# A nanobody against the antitoxin HigA-1

A glutamate stands out on one helix of the bacterial antitoxin HigA-1, placing a negative charge right beside a patch of phenylalanines and methionines. The nanobody reviewed here covers both. All structures and outcomes below come from model predictions, and none from experiment.

Target: MAKKKKKQKDPSLLIHPGEILKSEFLDPMGISMYRLAKSIGVPQTRISNICLGRTSITADTALRLGKFFNMEPEFWSNLQTRYEFDLVLIENGDMLDGIETYQAA

Starting nanobody: QVQLQESGGGLVQPGGSLRLSCAASGTGQPLILLGWYRQAPGKERELVASIWRTGRADYAESVEGRFTISRDNVKNTLYLQMNSLKPEDTAMYYCRDETRMSWGQGTQVTVSS

Co-folded model of the target and the binder:
């Protein structure tokens, strides 16, 4: 996915994978959170919390979404991983400064 | 399984234009996110632009303002309009279905005088 460069520490540039699920899948396809949850066999609160950005897309959810949408589950896992890295760097942007890179001889 | 076929590559002079096409087939499901990548000899394949089925598009900085990605959801066809081409744009260009991680076979673009 092509992204414009963003400042690492700007929280307004964070994109939770649940926003992608809501805005690029559910809304354009006319699929409610209730229908999705029922179709993939999870509680509706799991779907609503994901879409509200409150909880992560776990491997279990990614696999269920992959089956339902006929897509690679890794699409969701990769989005989740990107979000988690970005969030950590925003909260602690200098946390890595004290770590020296391993140097072989 | 989704099949992707690129076309429209060729030899063009600096400052010229080309339009690439990518025909998608083999699936009855919507293609949610499609992208164009390129790979020059000796370099890693890099993302050039991507476009959601809703029309939201993103571009690499190196091509923004010169390239335009678009798609026809009825024909399941992805396009890349490339203007103001430079020798640095010389590469094999690939389309990709990002939700299924499927690649086309590529079309060569060569920009030289």
């Amino acid at each position: 996915m092509a992204k414009k460069k963003k400042k690492q520490k700007d929280p307004s540039l964070l994109i939770h994978p649940g926003e992608i699920l809501k805005s690029e899948f559910l809304d354009p396809m006319g699929i409610s959170m209730y229908r999705l949850a029922k179709s993939i066999g999870v509680p509706q609160t799991r779907i609503s919390n994901i879409c509200l950005g409150r909880t992560s897309i776990t491997a279990d959810t990614a696999l269920r979404l992959g089956k339902f949408f006929n897509m690679e589950p890794e699409f969701w896992s990769n989005l989740q991983t990107r979000y988690e890295f970005d969030l950590v760097l925003i909260e602690n942007g200098d946390m890595l400064d004290g770590i020296e890179t391993y140097q072989a001889a | 399984q989704v099949q992707l076929q690129e076309s429209g590559g060729g030899l063009v002079q600096p400052g010229g234009s080309l339009r690439l096409s990518c025909a998608a087939s083999g699936t009855g499901q919507p293609l949610i996110l499609l992208g164009w990548y390129r790979q020059a000899p000796g370099k890693e394949r890099e993302l050039v632009a991507s476009i959601w089925r809703t029309g939201r598009a993103d571009y690499a900085e190196s091509v923004e303002g010169r390239f335009t990605i678009s798609r026809d959801n009825v024909k399941n066809t992805l396009y890349l309009q490339m203007n103001s081409l430079k020798p640095e744009d010389t590469a094999m260009y690939y389309c990709r279905d990002e939700t299924r991680m499927s690649w086309g076979q590529g079309t060569q673009v060569t920009v030289s005088s």

Numbering is sequential along each chain, with no antibody scheme. The binder's CDR2 surrounds that glutamate, target E24, while CDR1 lies against target F25 and M29, and CDR3 follows the target's N70–E72 loop. Every swap is in the binder, and each mutant is compared with the parent sequence, the best design so far.

## R53I

R53, in CDR2, has no steady target contact. With R53I, predicted binding holds about level. The isoleucine reaches target P28 as binder T54 lets go of it, perhaps just trading one contact for another. The parent sequence stays.

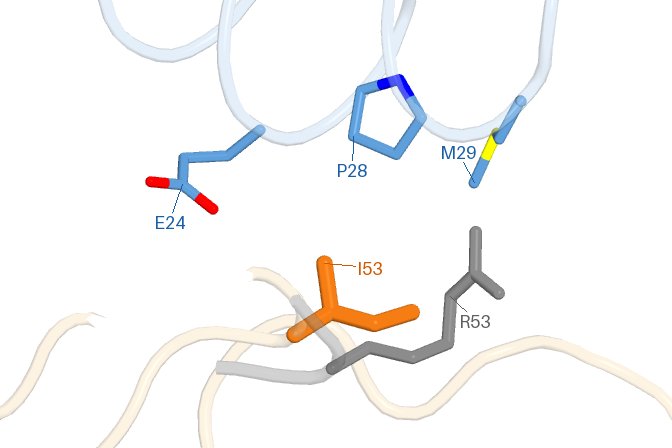
R53I near target E24, P28 and M29, with the old side chain gray, the new one orange and target residues blue. Each close-up shows one of several predicted models, with close polar atoms joined by dashes; the description keeps to bonds found in a majority of the models.

## R56H+Y59D+T99F

In CDR2, R56 forms a salt bridge with target E24 and Y59 makes no lasting contact. CDR3's T99 rests on target M71 and F75, with a backbone hydrogen bond to E72. This mutant falls far below the parent sequence in predicted binding. It has no reliable pose; lost charge or crowding at 99 could be responsible.

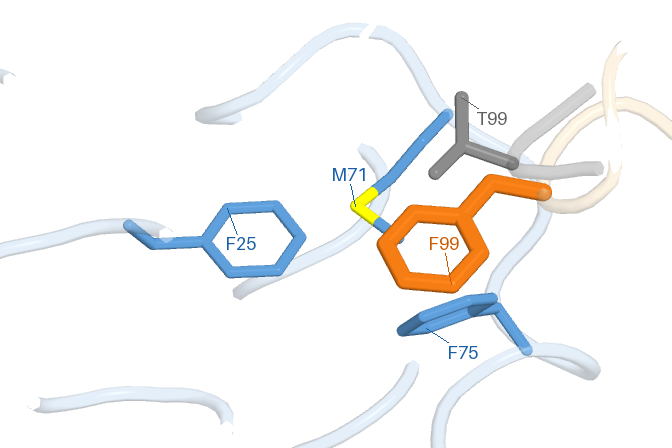
T99F, laid onto the parent's pose, near target F25, M71 and F75.

## S50F+W52N+T99M

CDR2's S50 has no steady contact, W52 covers target I20, E24 and F75, and T99 sits on M71 and F75. Together these swaps would probably compromise binding severely. The model cannot place the mutant with confidence. Asparagine gives up a broad nonpolar surface, though the other swaps may also matter.

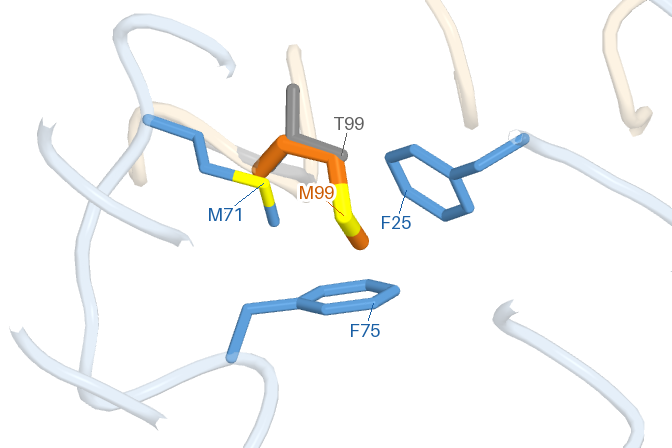
T99M, laid onto the parent's pose, near target F25, M71 and F75.

## R56L+R100Q

R56 pairs with target E24, and CDR3's R100 hydrogen-bonds to the backbone of target N70. Predicted binding worsens sharply, and no dependable pose emerges. Removing both arginines plausibly weakens the attraction to an acidic site.

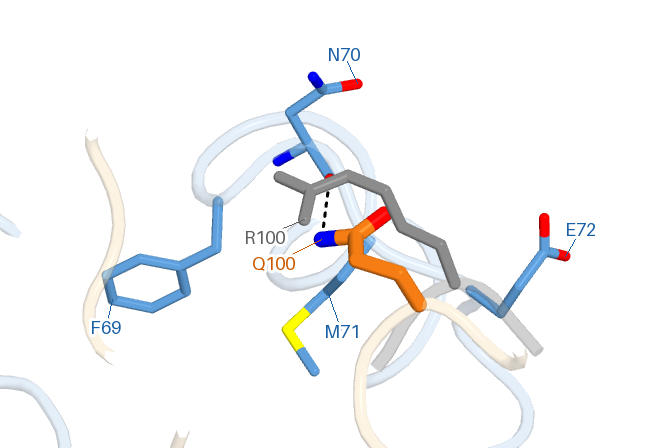
R100Q beside target F69, N70, M71 and E72.

## R56N+Y59K+R100P

The same arginines, anchored at target E24 and N70, change along with the noncontacting Y59. The mutant is predicted to underperform the parent sequence by a wide margin. Its placement is uncertain. Asparagine cannot form the salt bridge, and proline may distort CDR3.

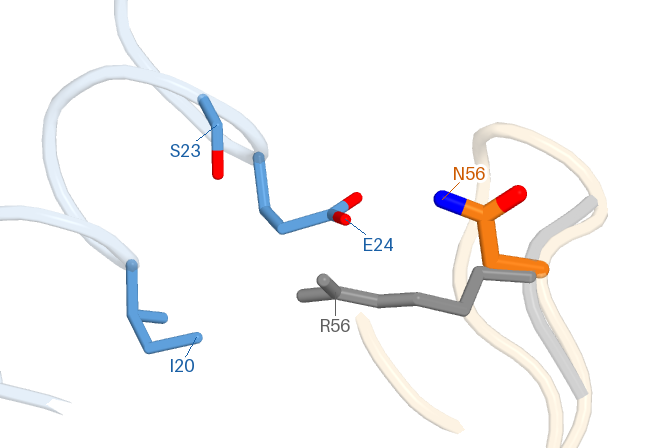
R56N, laid onto the parent's pose, near target I20, S23 and E24.

## I32L

I32, in CDR1, lies against target F25 and M29. Leucine here would probably make binding much weaker. No pose is trustworthy, so contacts cannot explain why; since the two residues are isomers, shape is a likelier cause than size.

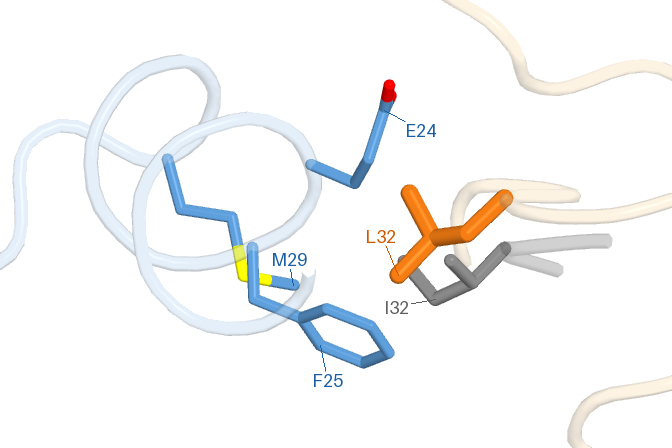
I32L beside target E24, F25 and M29.

## T54H

CDR2's T54 hydrogen-bonds to target E24 and nestles against E24 and P28. Predicted binding drops steeply with histidine, and the pose becomes unreliable. The ring probably cannot reproduce the hydroxyl's geometry in this space.

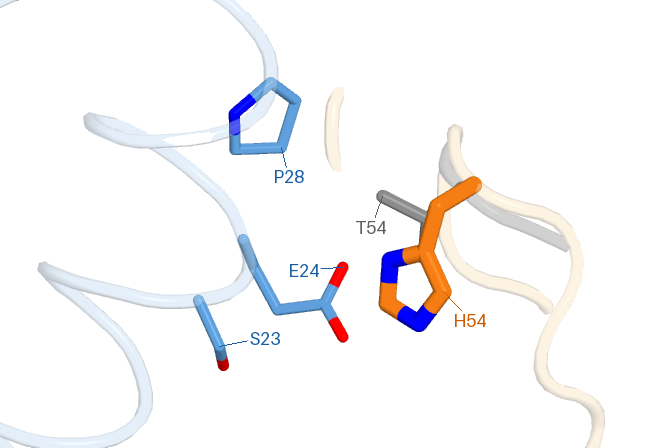
T54H, laid onto the parent's pose, near target S23, E24 and P28.

## I32F+W52F

I32 touches target F25 and M29, while W52 spans I20, E24 and F75. This mutant outperforms the parent sequence in predicted binding and replaces it. F32 keeps isoleucine's partners and adds target F69; F52 keeps I20 and E24 but leaves F75. Fuller coverage of the aromatic patch may explain the gain, though neither swap is tested alone.

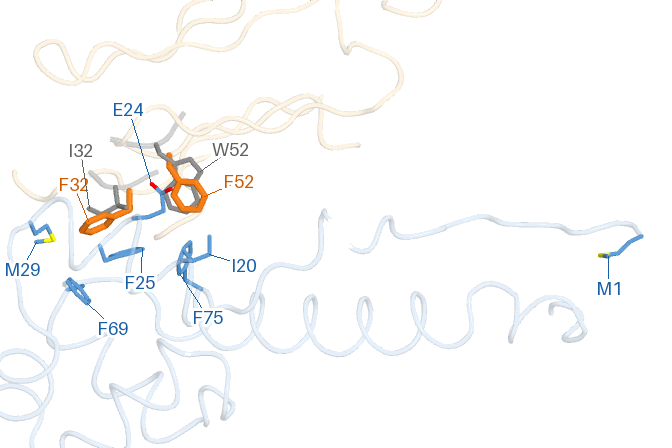
W52F and I32F among target I20, E24, F25, M29, F69 and F75.

## G28S

G28, in CDR1, makes no steady contact. Serine would probably leave binding essentially unchanged. It too stays clear of the target, and although binder M101 picks up target E72, the swap is not kept.

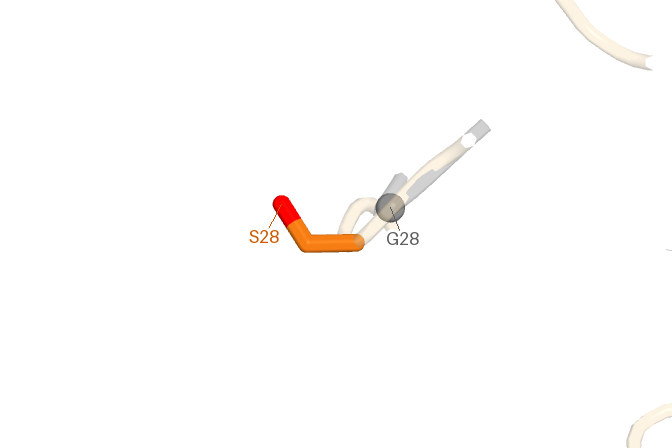
G28S, with no target residue close enough to draw.

## F32I+F52W+T99N

F32 contacts target F25, M29 and F69, F52 contacts I20 and E24, and T99 contacts M71, E72 and F75. With the two starting residues restored and asparagine at 99, predicted binding worsens greatly. N99 keeps threonine's contacts and W52 regains F75, but I32 touches only F25, and binder R56 loses its salt bridge to target E24. Those losses, and a polar amide on a nonpolar patch, may all contribute.

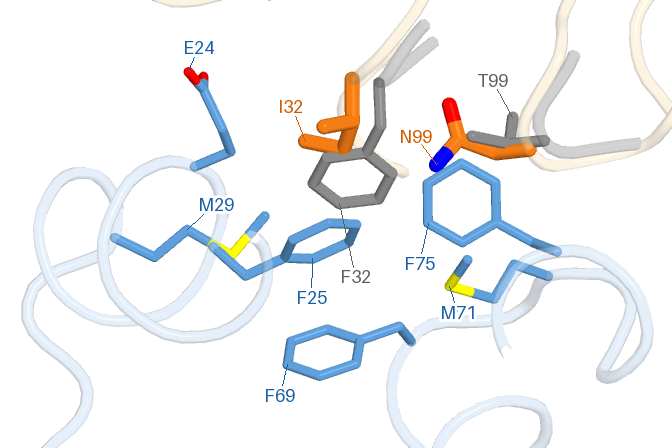
T99N and F32I among target E24, F25, M29, F69, M71 and F75.

## T54W

T54 still sits against target P28, hydrogen-bonded to E24. The tryptophan mutant trails the parent sequence badly in predicted binding and finds no settled pose. As with histidine, a ring replacing the small hydroxyl side chain seems not to fit.

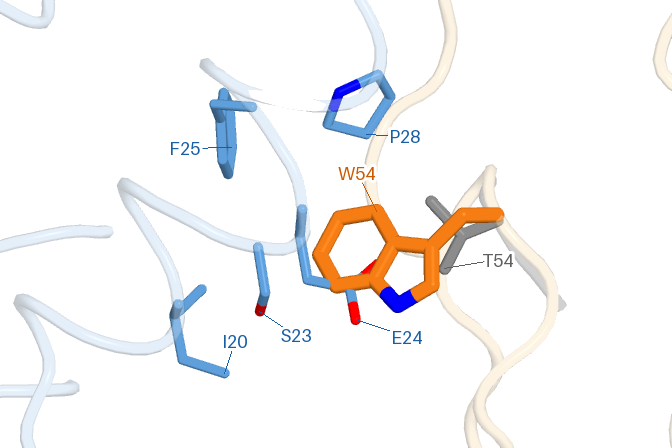
T54W, laid onto the parent's pose, near target I20, S23, E24, F25 and P28.

## F32Y+F52L

F32 lies on target F25, M29 and F69, and F52 on I20 and E24. These swaps would probably cost a great deal of binding. The pose is uncertain: tyrosine may push a hydroxyl into nonpolar surroundings, while leucine offers no flat ring.

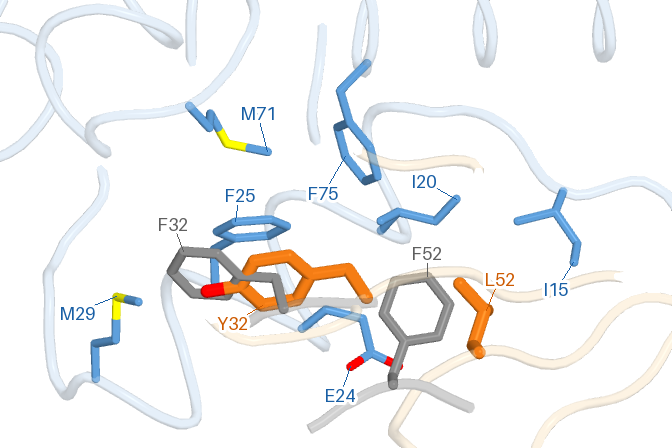
F32Y and F52L among target I20, E24, F25, M29 and F75.

## F32W+F52D

The same phenylalanines, on the target's F25 patch and its I20–E24 surface, become tryptophan and aspartate. Predicted binding deteriorates sharply, with no credible pose. Aspartate could repel target E24, and tryptophan may be too large.

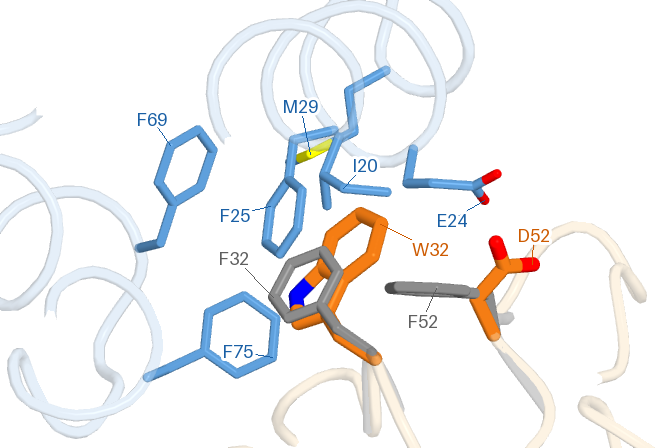
F32W and F52D, laid onto the parent's pose, near target I20, E24, F25, M29 and F69.

## F52V

Only F52, which covers target I20 and E24, changes here. The mutant falls far short of the parent sequence in predicted binding and cannot be placed reliably. Valine is nonpolar but probably too short to fill the ring's space.

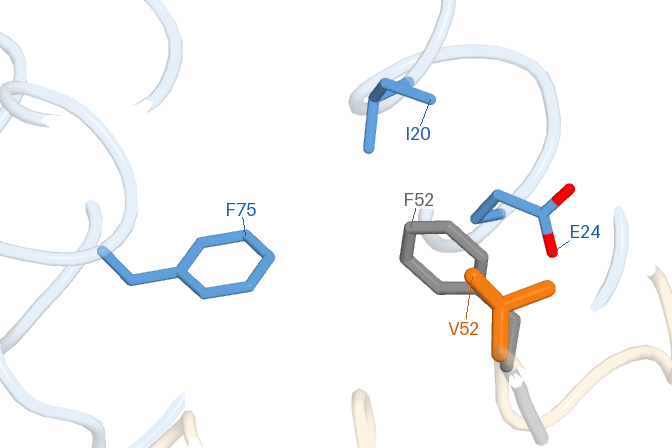
F52V near target I20, E24 and F75.

## M101F

In the parent sequence, CDR3's M101 leans on target E74. Phenylalanine would probably improve binding, and this mutant becomes the parent sequence. F101 reaches target E72, E74 and F75, suggesting that a rigid ring covers the glutamates' nonpolar stems and the neighboring aromatic better than methionine does.

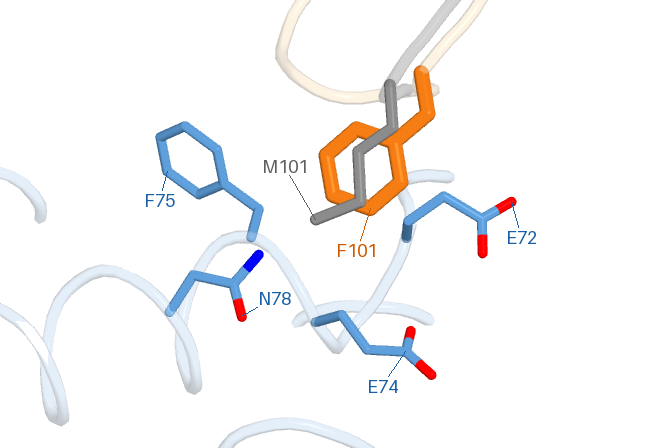
M101F beside target E72, E74, F75 and N78.

## L33N+F52L

CDR1's L33 now touches target F75, and F52 rests on I20 and E24. Predicted binding worsens markedly, leaving no convincing pose. Both swaps reduce nonpolar surface, so either could be the cause.

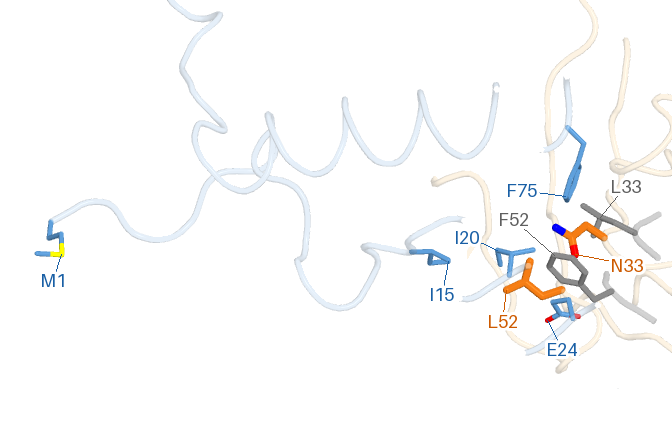
F52L and L33N near target I15, I20, E24 and F75.

## R100S

R100 donates a hydrogen bond to the backbone of target N70. The serine mutant underperforms the parent sequence in predicted binding. S100 only grazes target E72, apparently too short to keep the bond, and it lacks arginine's charge.

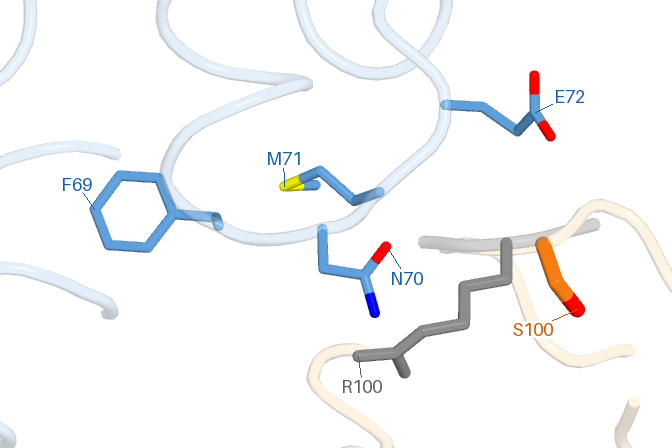
R100S beside target F69, N70, M71 and E72.

## G28S+L33Y+R53I

G28 and R53 have no steady contacts, while L33 touches target F75. These swaps would probably strengthen binding, and all are carried forward. Y33 stays on F75, I53 meets target P28, and S28 remains free. Binder P30 gains target M29, and F32 regains F69, which had slipped in the parent. G28S and R53I were each neutral in earlier backgrounds, which hints at the tyrosine ring without isolating it.

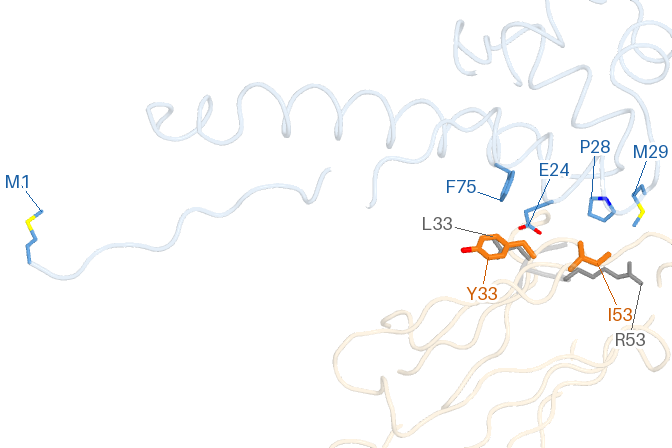
L33Y and R53I near target E24, P28, M29 and F75.

## P30W+F32L

CDR1's P30 touches target M29, and F32 spans F25, M29 and F69. Predicted binding worsens, so the parent sequence stands. W30 keeps M29, and L32 keeps F25 and M29 but misses F69. Shorter reach may be the cost, or losing proline may loosen the loop.

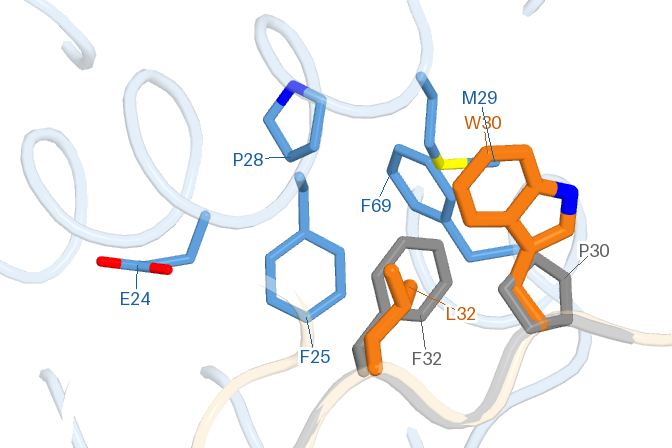
F32L and P30W among target E24, F25, P28, M29 and F69.

## The resulting design

The best design carries G28S+I32F+L33Y+W52F+R53I+M101F. Its modelled interface is confident, and its predicted binding is far better than the starting nanobody's.

Final sequence: QVQLQESGGGLVQPGGSLRLSCAASGTSQPLFYLGWYRQAPGKERELVASIFITGRADYAESVEGRFTISRDNVKNTLYLQMNSLKPEDTAMYYCRDETRFSWGQGTQVTVSS

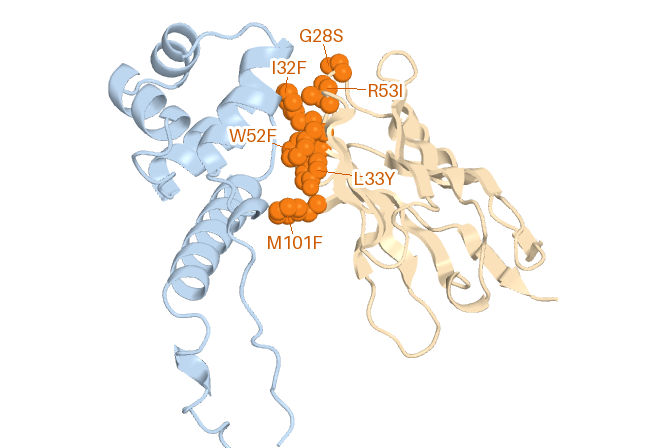
The final complex, with the target pale blue, the binder pale orange and side chains that differ from the start as orange spheres.

## What this target wants

The predictions favor aromatic cover for the target's nonpolar surface: binder F32 on F25, M29 and F69, F52 on I20 and E24, and Y33 and F101 on F75. Phenylalanine at 32 belongs to the best designs, while every mutant with leucine, tyrosine or tryptophan there fares worse than its parent. Position 52 appears to need a ring.

They also favor keeping the polar anchors. Small, hydroxyl-bearing T54 bonds to target E24, R56 forms salt bridges with E24 and, in the final design, E19, and R100 reaches the N70 backbone. T99 fits against target M71 and F75 while its backbone bonds to E72. The evidence for R56 and T99 is less direct, since neither is swapped alone.

The changes to avoid, by these predictions, are bulky rings at 54, small or acidic side chains at 52, and loss of either anchoring arginine. Positions 28 and 53 look more forgiving.